# Fitting a nanobody to archaeal Rpo7

How does a binder cover exposed aromatic and aliphatic side chains while also satisfying the charges and hydrogen-bonding groups among them? That was the problem posed by this site, a surface of strands bordered by loops and helical turns on Rpo7, a subunit of archaeal DNA-directed RNA polymerase.

The target sequence: MYNVVTIRDTIRIPPKLFTESIEESVKKALREQYEGRLDKDMGVIITVTNPREIGDGKIIPGDGAAYHTVMFDALTFKPEVHEVLKGKISEITDFGAFIRFGPIDGLVHVSQVTDDFMSYNEKTQCLVGKDSKKTLKKEDVVTARVIAVSMKGTVSESKINLTMRQEGLGKKEWMKKKGEKTEKPVKKSKKEKK

The starting nanobody: EVKLVESGGGLVQPGGSLRLSCAASGFTVGEELMGWYRQTPGKQRDLVADIMPDGAIGYGDSVKGRFTISRDNTKNTVYLQMNSLKPEDTAVYYCARFLMTGGGYRKYWGQGTQVTVSS

Structure prediction before any mutation:
């Protein structure tokens, strides 16, 4: 699940990050400290926003760096079992496909791509359904459901397994064969009531 | 120390059966994607079968219906039951561990076990 969280922290801004603008210096320091990190409670910190508040700077004798208490927002990602996610295929292999969700990858095992038997074609680097001729390749945009999560010390050690075998999952073009869905946007004014 | 030890290969007549074992140490097989590959001289290793931690299984097209992958988590061992063997199944069979990394994956191999199907 993606979340926006508000964080208050005291950050150290080393001299190498000083810029003409305190806001830019703080943002660079926040990116270096937070982006890409795995937090036990928040999940993966994808990006930080411009700070909402920047406290007065303090310089500790002997340390040349400035210390500021800041309040800022962070976009986080913490995958949960059964969550439906949209991502892009980053790699096709003989055992399945990797899906990128921001800085983290998950795996769709070959048995979980479709209900058809999927064959790996090494020359074209794609998975192709034997009967359906459905094709999955790098850069395809897909919707998948989380079926298992193991978040460990770092993002690179984390494992996310997904499925696309359920109705409404996979590539958008695959969904048309499941009979017609005659539901049209009724009088709701919301753009994607889904 | 991570280690994969294959066993159970040998010489068998066409139509026969063999059961391969992959004893693992240094990690838990039930928590990893595990598989079997095979290789004939001069060719790349081909995926034969694989098993996910949640029990999802994939098979190569040429072995589906004849081969069965399974595991015993109490013995930390992965198996490949091979039935209705054909001369085309003659190869060195390798146990594989798939380790996911942030930018992809790596495969770790055992030493392999020879399977020979001769008429």
């Amino acid at each position: 699940m993606y979340n926006v969280v508000t964080i208050r922290d005291t950050i150290r801004i080393p001299p190498k990050l000083f810029t003409e603008s305190i806001e830019e210096s703080v943002k660079k320091a926040l990116r270096e400290q937070y982006e890409g990190r795995l937090d036990k409670d928040m999940g993966v910190i994808i990006t930080v926003t411009n700070p909402r508040e920047i406290g007065d700077g303090k310089i500790i004798p002997g340390d040349g760096a400035a210390y500021h208490t800041v309040m800022f927002d962070a976009l986080t990602f913490k995958p949960e079992v059964h969550e439906v996610l949209k991502g892009k295929i980053s790699e096709i292999t003989d055992f399945g496909a990797f899906i990128r969700f921001g800085p983290i990858d998950g795996l769709v095992h070959v048995s979980q791509v479709t209900d058809d038997f999927m064959s790996y074609n090494e020359k074209t680097q794609c998975l192709v359904g034997k009967d359906s001729k459905k094709t999955l390749k790098k850069e395809d945009v897909v919707t998948a459901r989380v079926i298992a999560v193991s978040m460990k010390g770092t993002v690179s050690e984390s494992k996310i397994n997904l499925t696309m075998r359920q109705e409404g999952l996979g590539k958008k073009e695959w969904m048309k064969k499941k009979g017609e869905k005659t539901e049209k946007p009724v009088k709701k004014s919301k753009k994607e009531k889904k | 120390e991570v280690k994969l030890v294959e066993s159970g290969g040998g010489l068998v007549q066409p139509g026969g059966s063999l059961r391969l074992s992959c004893a693992a140490s240094g990690f838990t097989v039930g928590e990893e994607l595990m598989g079997w590959y095979r290789q004939t001289p001069g060719k790349q290793r081909d995926l034969v079968a694989d098993i996910m931690p949640d029990g999802a299984i994939g098979y190569g097209d040429s072995v589906k219906g004849r081969f069965t992958i399974s595991r015993d988590n109490t013995k930390n061992t992965v198996y490949l039951q091979m039935n209705s063997l054909k001369p085309e199944d003659t190869a060195v069979y390798y146990c594989a561990r798939f380790l996911m990394t942030g930018g992809g994956y790596r495969k770790y191999w055992g030493q392999g076990t020879q399977v020979t199907v001769s008429s």

Numbering runs sequentially along each chain, without an antibody convention. Every structure here, and every gain, loss or lack of effect, was estimated by computation rather than measured.

At the start, the binder's L33, L47, F98 and Y105 gathered around the target's F95. The binder's Y37 and K107 made polar contacts with target D94, and binder E32 formed a salt bridge with target K159. Each variant was compared with its parent, the best design up to that point.

## D to W at position 54

Changing D to W at position 54, in CDR2, was predicted to weaken binding greatly. The aspartate had only grazed the target's I147, and with tryptophan the nanobody could not be placed reliably. The large ring may have been hard to accommodate, but the contacts did not establish a cause.

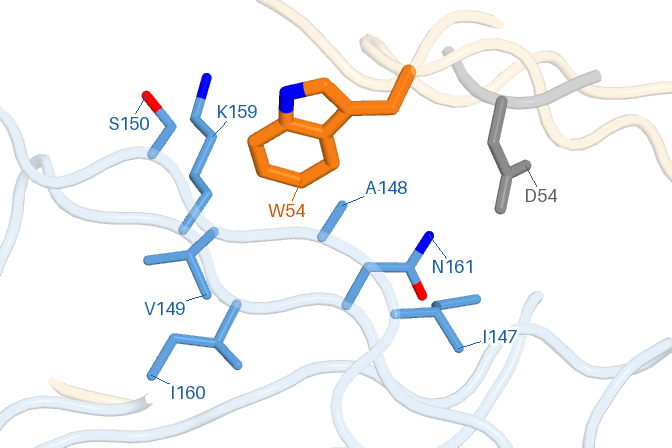
D to W at position 54 near target I147, K159 and N161, with the old side chain gray, the new one orange and target residues blue. Each close-up shows one of several predicted models, with close polar atoms joined by dashes; some don't hold up in repeat predictions, and the text doesn't count them.

## D to S at position 50 and M to A at position 100

Together, D to S at position 50 and M to A at position 100 were computed to be favorable. In CDR2, serine kept the aspartate's hydrogen bond to target H109 while giving up its packing there. In CDR3, methionine had rested on target F98, whereas alanine lay against target K159. Shedding a charge or relieving crowding might have helped, though neither change was tested alone. This variant became the parent.

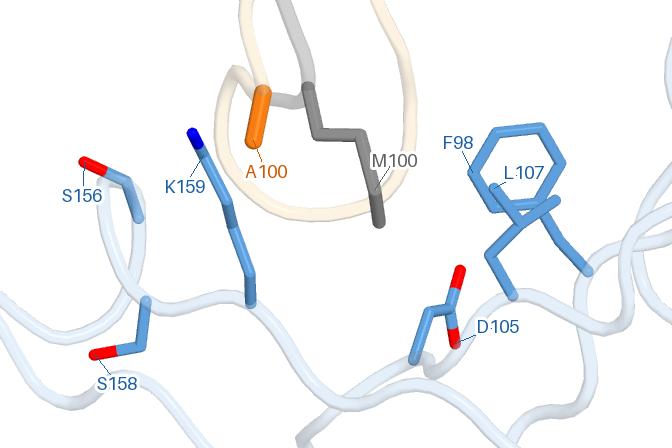
M to A at position 100, with target F98, L107 and K159.

## G to P at position 58 and G to R at position 104

The modelled interaction got weaker with G to P at position 58 and G to R at position 104. The CDR2 glycine had brushed target H109 and V110, and the CDR3 glycine target F98. Now the nanobody sat differently, with proline against target L75 and arginine just reaching target V155. Lost backbone freedom may have disfavored the original arrangement. The parent was kept.

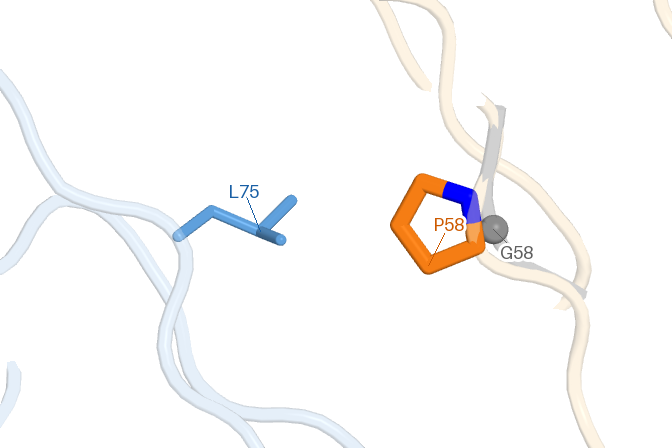
G to P at position 58 beside target L75, with the old binder overlaid on the new pose.

## K to P at position 107

K to P at position 107, in CDR3, was computed to be highly unfavorable. In this parent the lysine made only marginal contact with target D94 and F95, yet the proline variant had no dependable binding arrangement. Proline restricts the backbone and removes an amide hydrogen, so a distorted loop was a plausible cause. Lysine stayed.

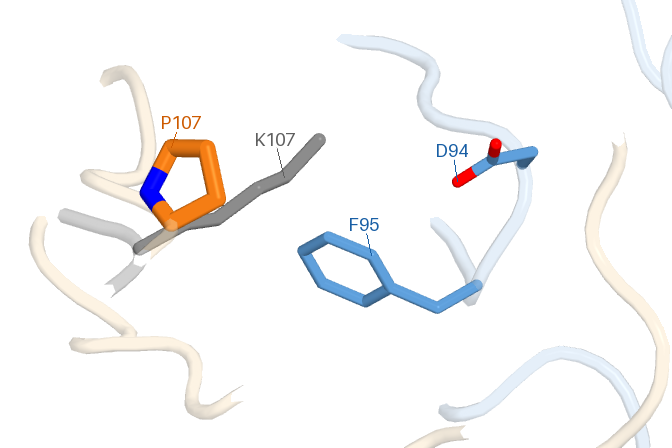
K to P at position 107, with target D94 and F95.

## L to Y at position 33 and G to H at position 103

Combining L to Y at position 33 with G to H at position 103 was predicted to weaken binding sharply. In CDR1, tyrosine kept leucine's contact with target F95, added packing against target L107 and N161, and hydrogen-bonded to the latter. In CDR3, glycine had skimmed target E91, F98 and D105, while histidine skimmed V155. Target F95 also gained the binder's S50 as a neighbor and lost its Y105.

Added contacts were therefore no guarantee of improvement. The extra bulk may have disturbed the surrounding fit, and both changes were dropped.

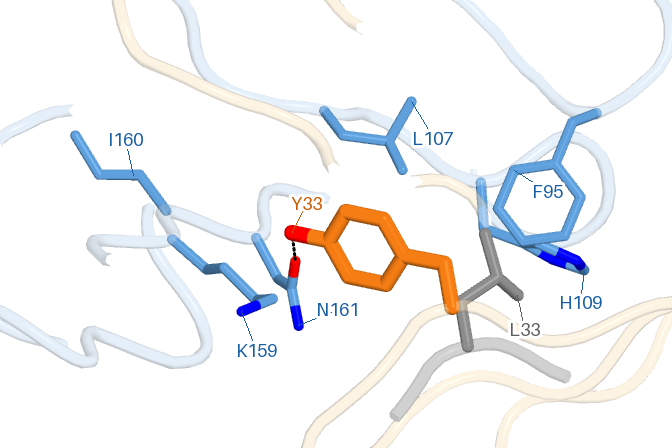
L to Y at position 33, with target F95, L107 and N161.

## M to H at position 52

With M to H at position 52, the modelled interaction got much weaker. This CDR2 methionine had lain across target L107, H109 and N161, and histidine left no trustworthy model of the complex. A rigid, polar ring probably could not follow that surface as a flexible chain did. Methionine was retained.

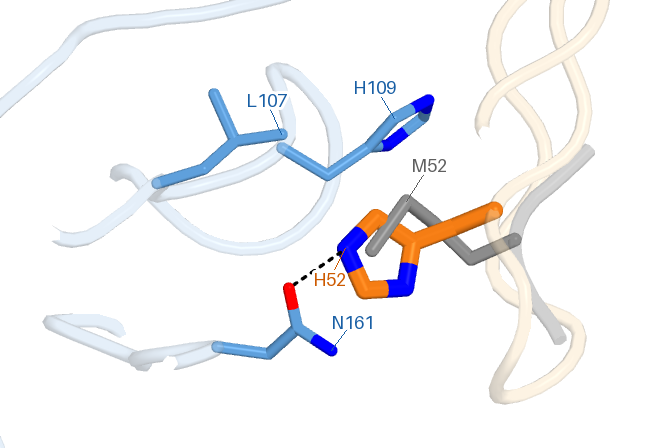
M to H at position 52, with target L107, H109 and N161.

## A to N at position 56 and I to Y at position 57

A to N at position 56 and I to Y at position 57, both in CDR2, left predicted binding about the same. Alanine had lightly touched target H109, S111 and Q112, and asparagine formed a hydrogen bond to Q112. Tyrosine, like isoleucine, hardly met target H109 and S111. The new bond perhaps only repaid the cost of taking polar groups out of water. Neither change was carried forward.

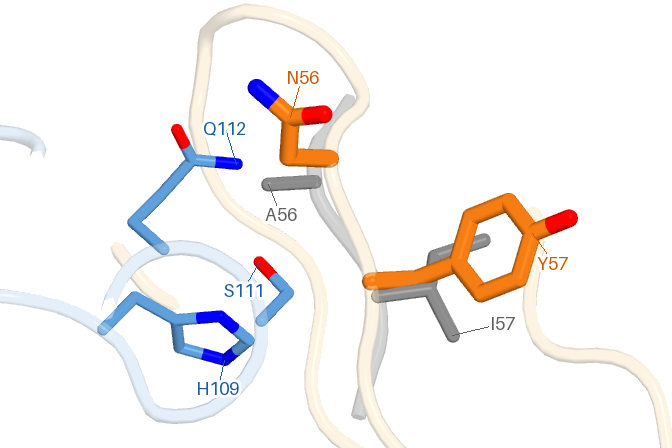
A to N at position 56 and I to Y at position 57, with target H109, S111 and Q112.

## Y to N at position 105

Y to N at position 105, in CDR3, was computed to be roughly neutral. Asparagine still lay against target F95 and F98 but lost tyrosine's reach to L107. Meanwhile, the binder's K107 gained a salt bridge to target D94 and packing against F95, which may have compensated. The parent kept its tyrosine.

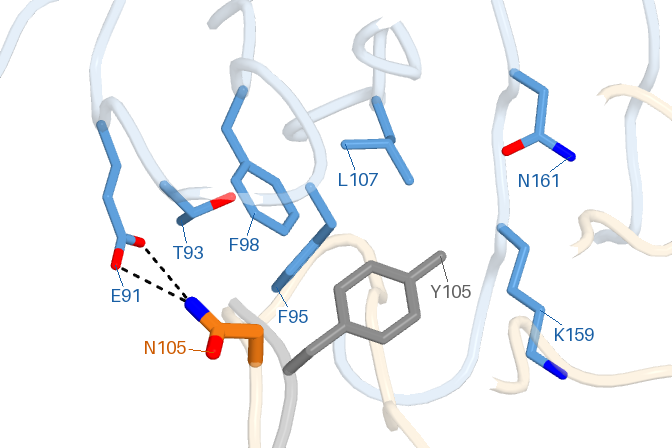
Y to N at position 105, with target F95, F98 and L107.

## G to M at position 102

Changing G to M at position 102, in CDR3, was predicted to strengthen binding. Glycine had offered a main-chain hydrogen bond to the backbone of target S156. Methionine nestled among target I104, V155, S158, K159 and I160, while its backbone bonded to those of D105 and S158.

The likely benefit was that a flexible, nonpolar side chain covered aliphatic surface while the loop's backbone still found polar partners. This variant became the parent.

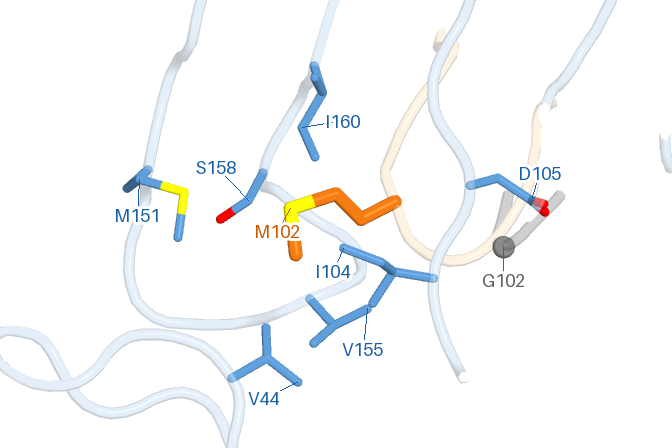
G to M at position 102 among target I104, V155, S158 and I160, with the old binder overlaid on the new pose.

## L to G at position 33

The modelled interaction was essentially unchanged by L to G at position 33. Leucine had touched target F95 and H109, whereas glycine made no persistent contact, and the binder's M52 lost its hold on target N161. The contacts did not explain this tolerance, though it suggested that leucine contributed little. The parent remained as it was.

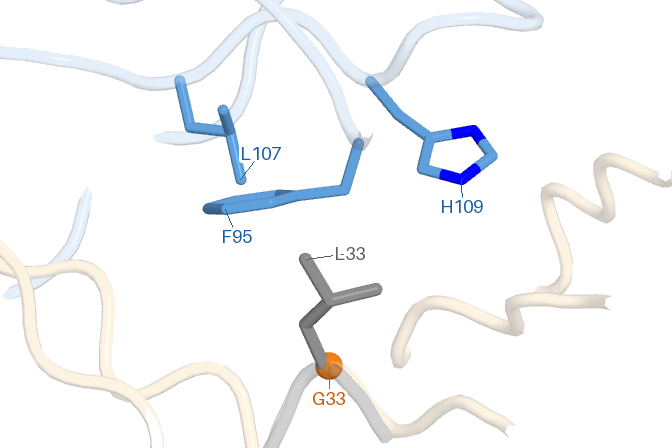
L to G at position 33, with target F95, L107 and H109.

## G to Y at position 104

G to Y at position 104 had little predicted effect. Glycine had no lasting partner on the target, and tyrosine leaned against target S156. However, the binder's T101 lost its packing with target E157, so CDR3 may simply have traded one contact for another. The change was not kept.

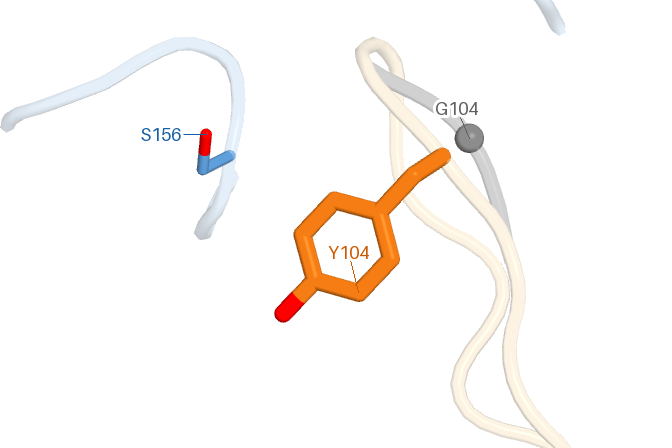
G to Y at position 104, with target S156.

## S to Y at position 50 and Y to K at position 105

The pairing of S to Y at position 50 with Y to K at position 105 was computed to be unfavorable. Serine had hydrogen-bonded to target H109, while the binder's Y105 had bonded to target E91 and covered E91, T93, F95 and F98. The variant adopted another orientation, with Y50 against target V4 and L75 and K105 lacking a stable partner. Crowding at 50, lost packing at 105, or both could have been responsible. The parent stood.

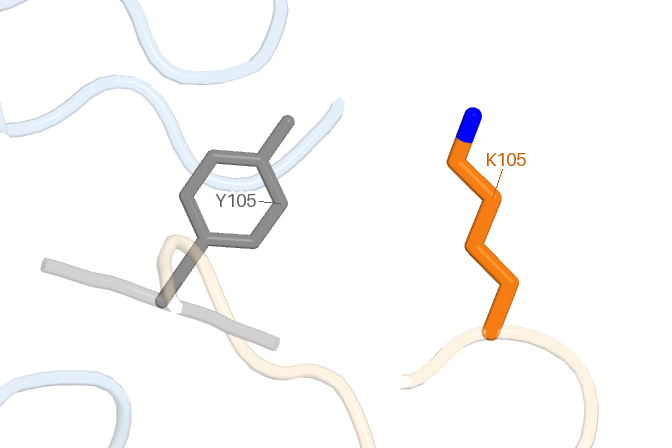
Y to K at position 105, with the old binder overlaid on the new pose and no target residue near enough to draw.

## M to Y at position 52

M to Y at position 52 was predicted to weaken binding severely. Methionine had again spanned target L107, H109 and N161, and the tyrosine variant could not be positioned with confidence. Histidine had behaved likewise, suggesting that this spot suited a slender, adaptable chain better than a ring. Methionine stayed.

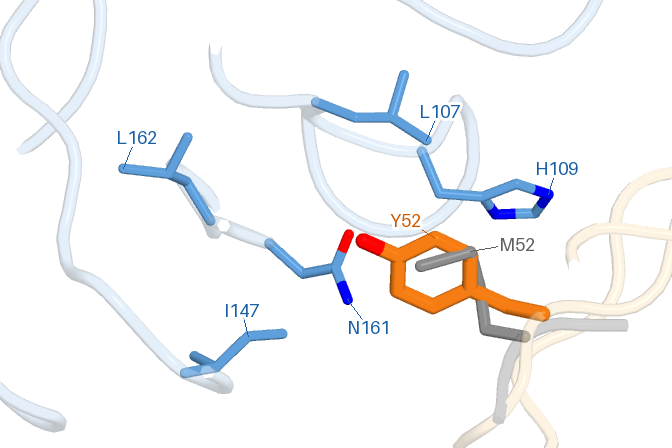
M to Y at position 52, with target L107, H109, I147 and N161.

## F to I at position 98

The modelled interaction got stronger with F to I at position 98 of the binder, in CDR3. Both side chains pressed against target F95, so the contacts alone did not explain the gain. The smaller, branched isoleucine may have fitted more comfortably beside that ring. This variant became the parent.

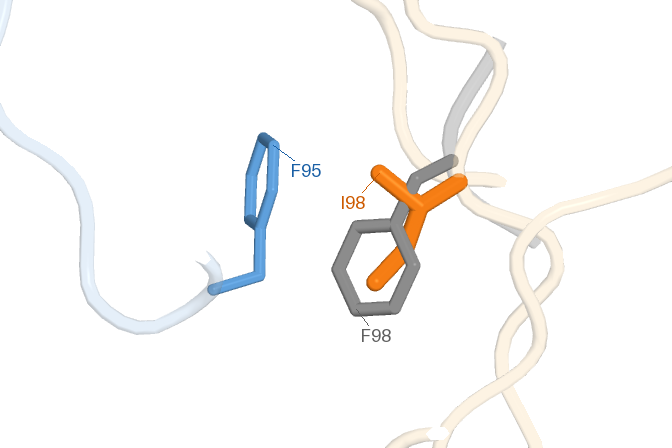
F to I at binder position 98, with target F95.

## L to F at position 33 and Y to W at position 59

L to F at position 33, together with Y to W at position 59, was computed to be unfavorable. Leucine had contacted target F95 and H109, while phenylalanine met L107, H109 and N161. In CDR2, tryptophan turned a glancing contact with target F117 into packing.

Elsewhere, binder D61 gained a hydrogen bond to target S119, and binder A100 reached target L107. But binder L47 lost target F95, and binder M52 exchanged target L107 and N161 for Q112. That rearrangement may have cost more than the new contacts supplied, and neither change was retained.

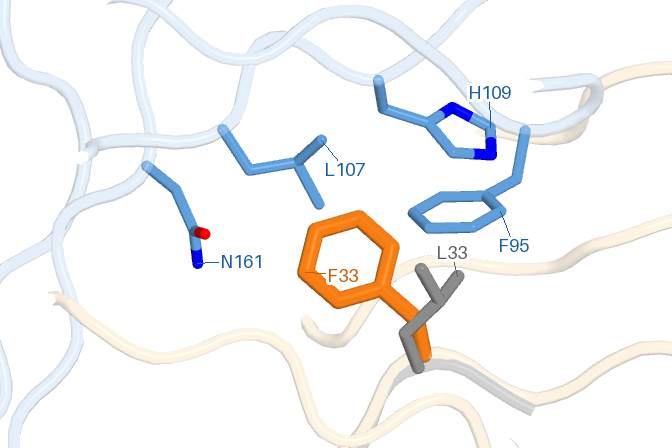
L to F at position 33, with target F95, L107, H109 and N161.

## G to S at position 103

Predicted binding held about steady with G to S at position 103. Glycine's backbone hydrogen bond to target V155 gave way to packing by serine on the same residue. The binder's M102 picked up a backbone bond to V155, while its T101 lost a bond to the backbone of target S156. These exchanges apparently balanced, and the parent was kept.

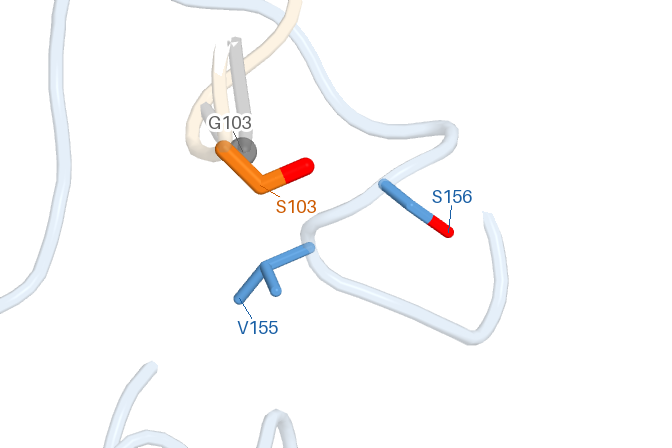
G to S at position 103, with target V155 and S156.

## The resulting design and what the site favored

The best design carried D to S at position 50, F to I at position 98, M to A at position 100 and G to M at position 102. It was computed to be far more favorable than the start, and its interface was modelled with confidence.

Its sequence: EVKLVESGGGLVQPGGSLRLSCAASGFTVGEELMGWYRQTPGKQRDLVASIMPDGAIGYGDSVKGRFTISRDNTKNTVYLQMNSLKPEDTAVYYCARILATMGGYRKYWGQGTQVTVSS

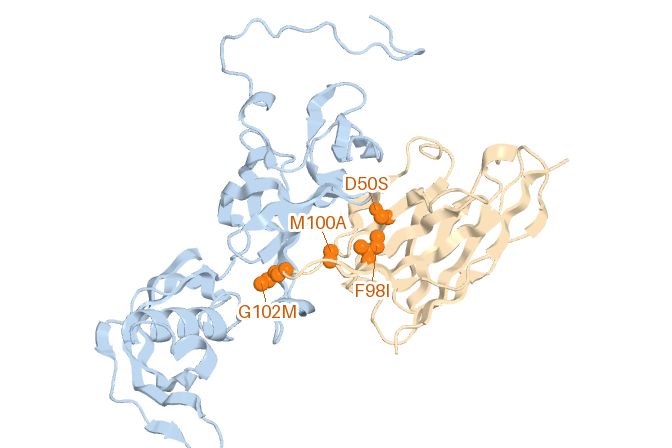
The whole final complex, with the target pale blue, the binder pale orange and side chains that differ from the start as orange spheres.

The predictions favored nonpolar side chains of moderate size, supported by polar contacts. In CDR3, that meant I98 against target F95, and M102 among target I104, M151, V155 and I160, with backbone hydrogen bonds alongside. In CDR2, it meant flexible M52 across target L107, H109 and N161. Small residues at binder positions 50 and 100 were favored as a pair, with serine bonding to target H109.

Around these, binder Y37 and K107 engaged target D94, binder E32 paired with target K159, and binder D61 and K64 met target F117. Of those, only K107 was varied. Smaller side chains at binder positions 33 and 105 were tolerated, while added contacts at 56 and 104 brought no clear gain.

The predictions argued against rings at binder position 52, tryptophan at 54 and proline at 107. Aromatics at 33 or 50 and proline at 58 were also suspect, although they appeared only in paired changes. Overall, the models favored filling the target's aliphatic patch from CDR3 while leaving the packing around its F95 and H109 uncrowded.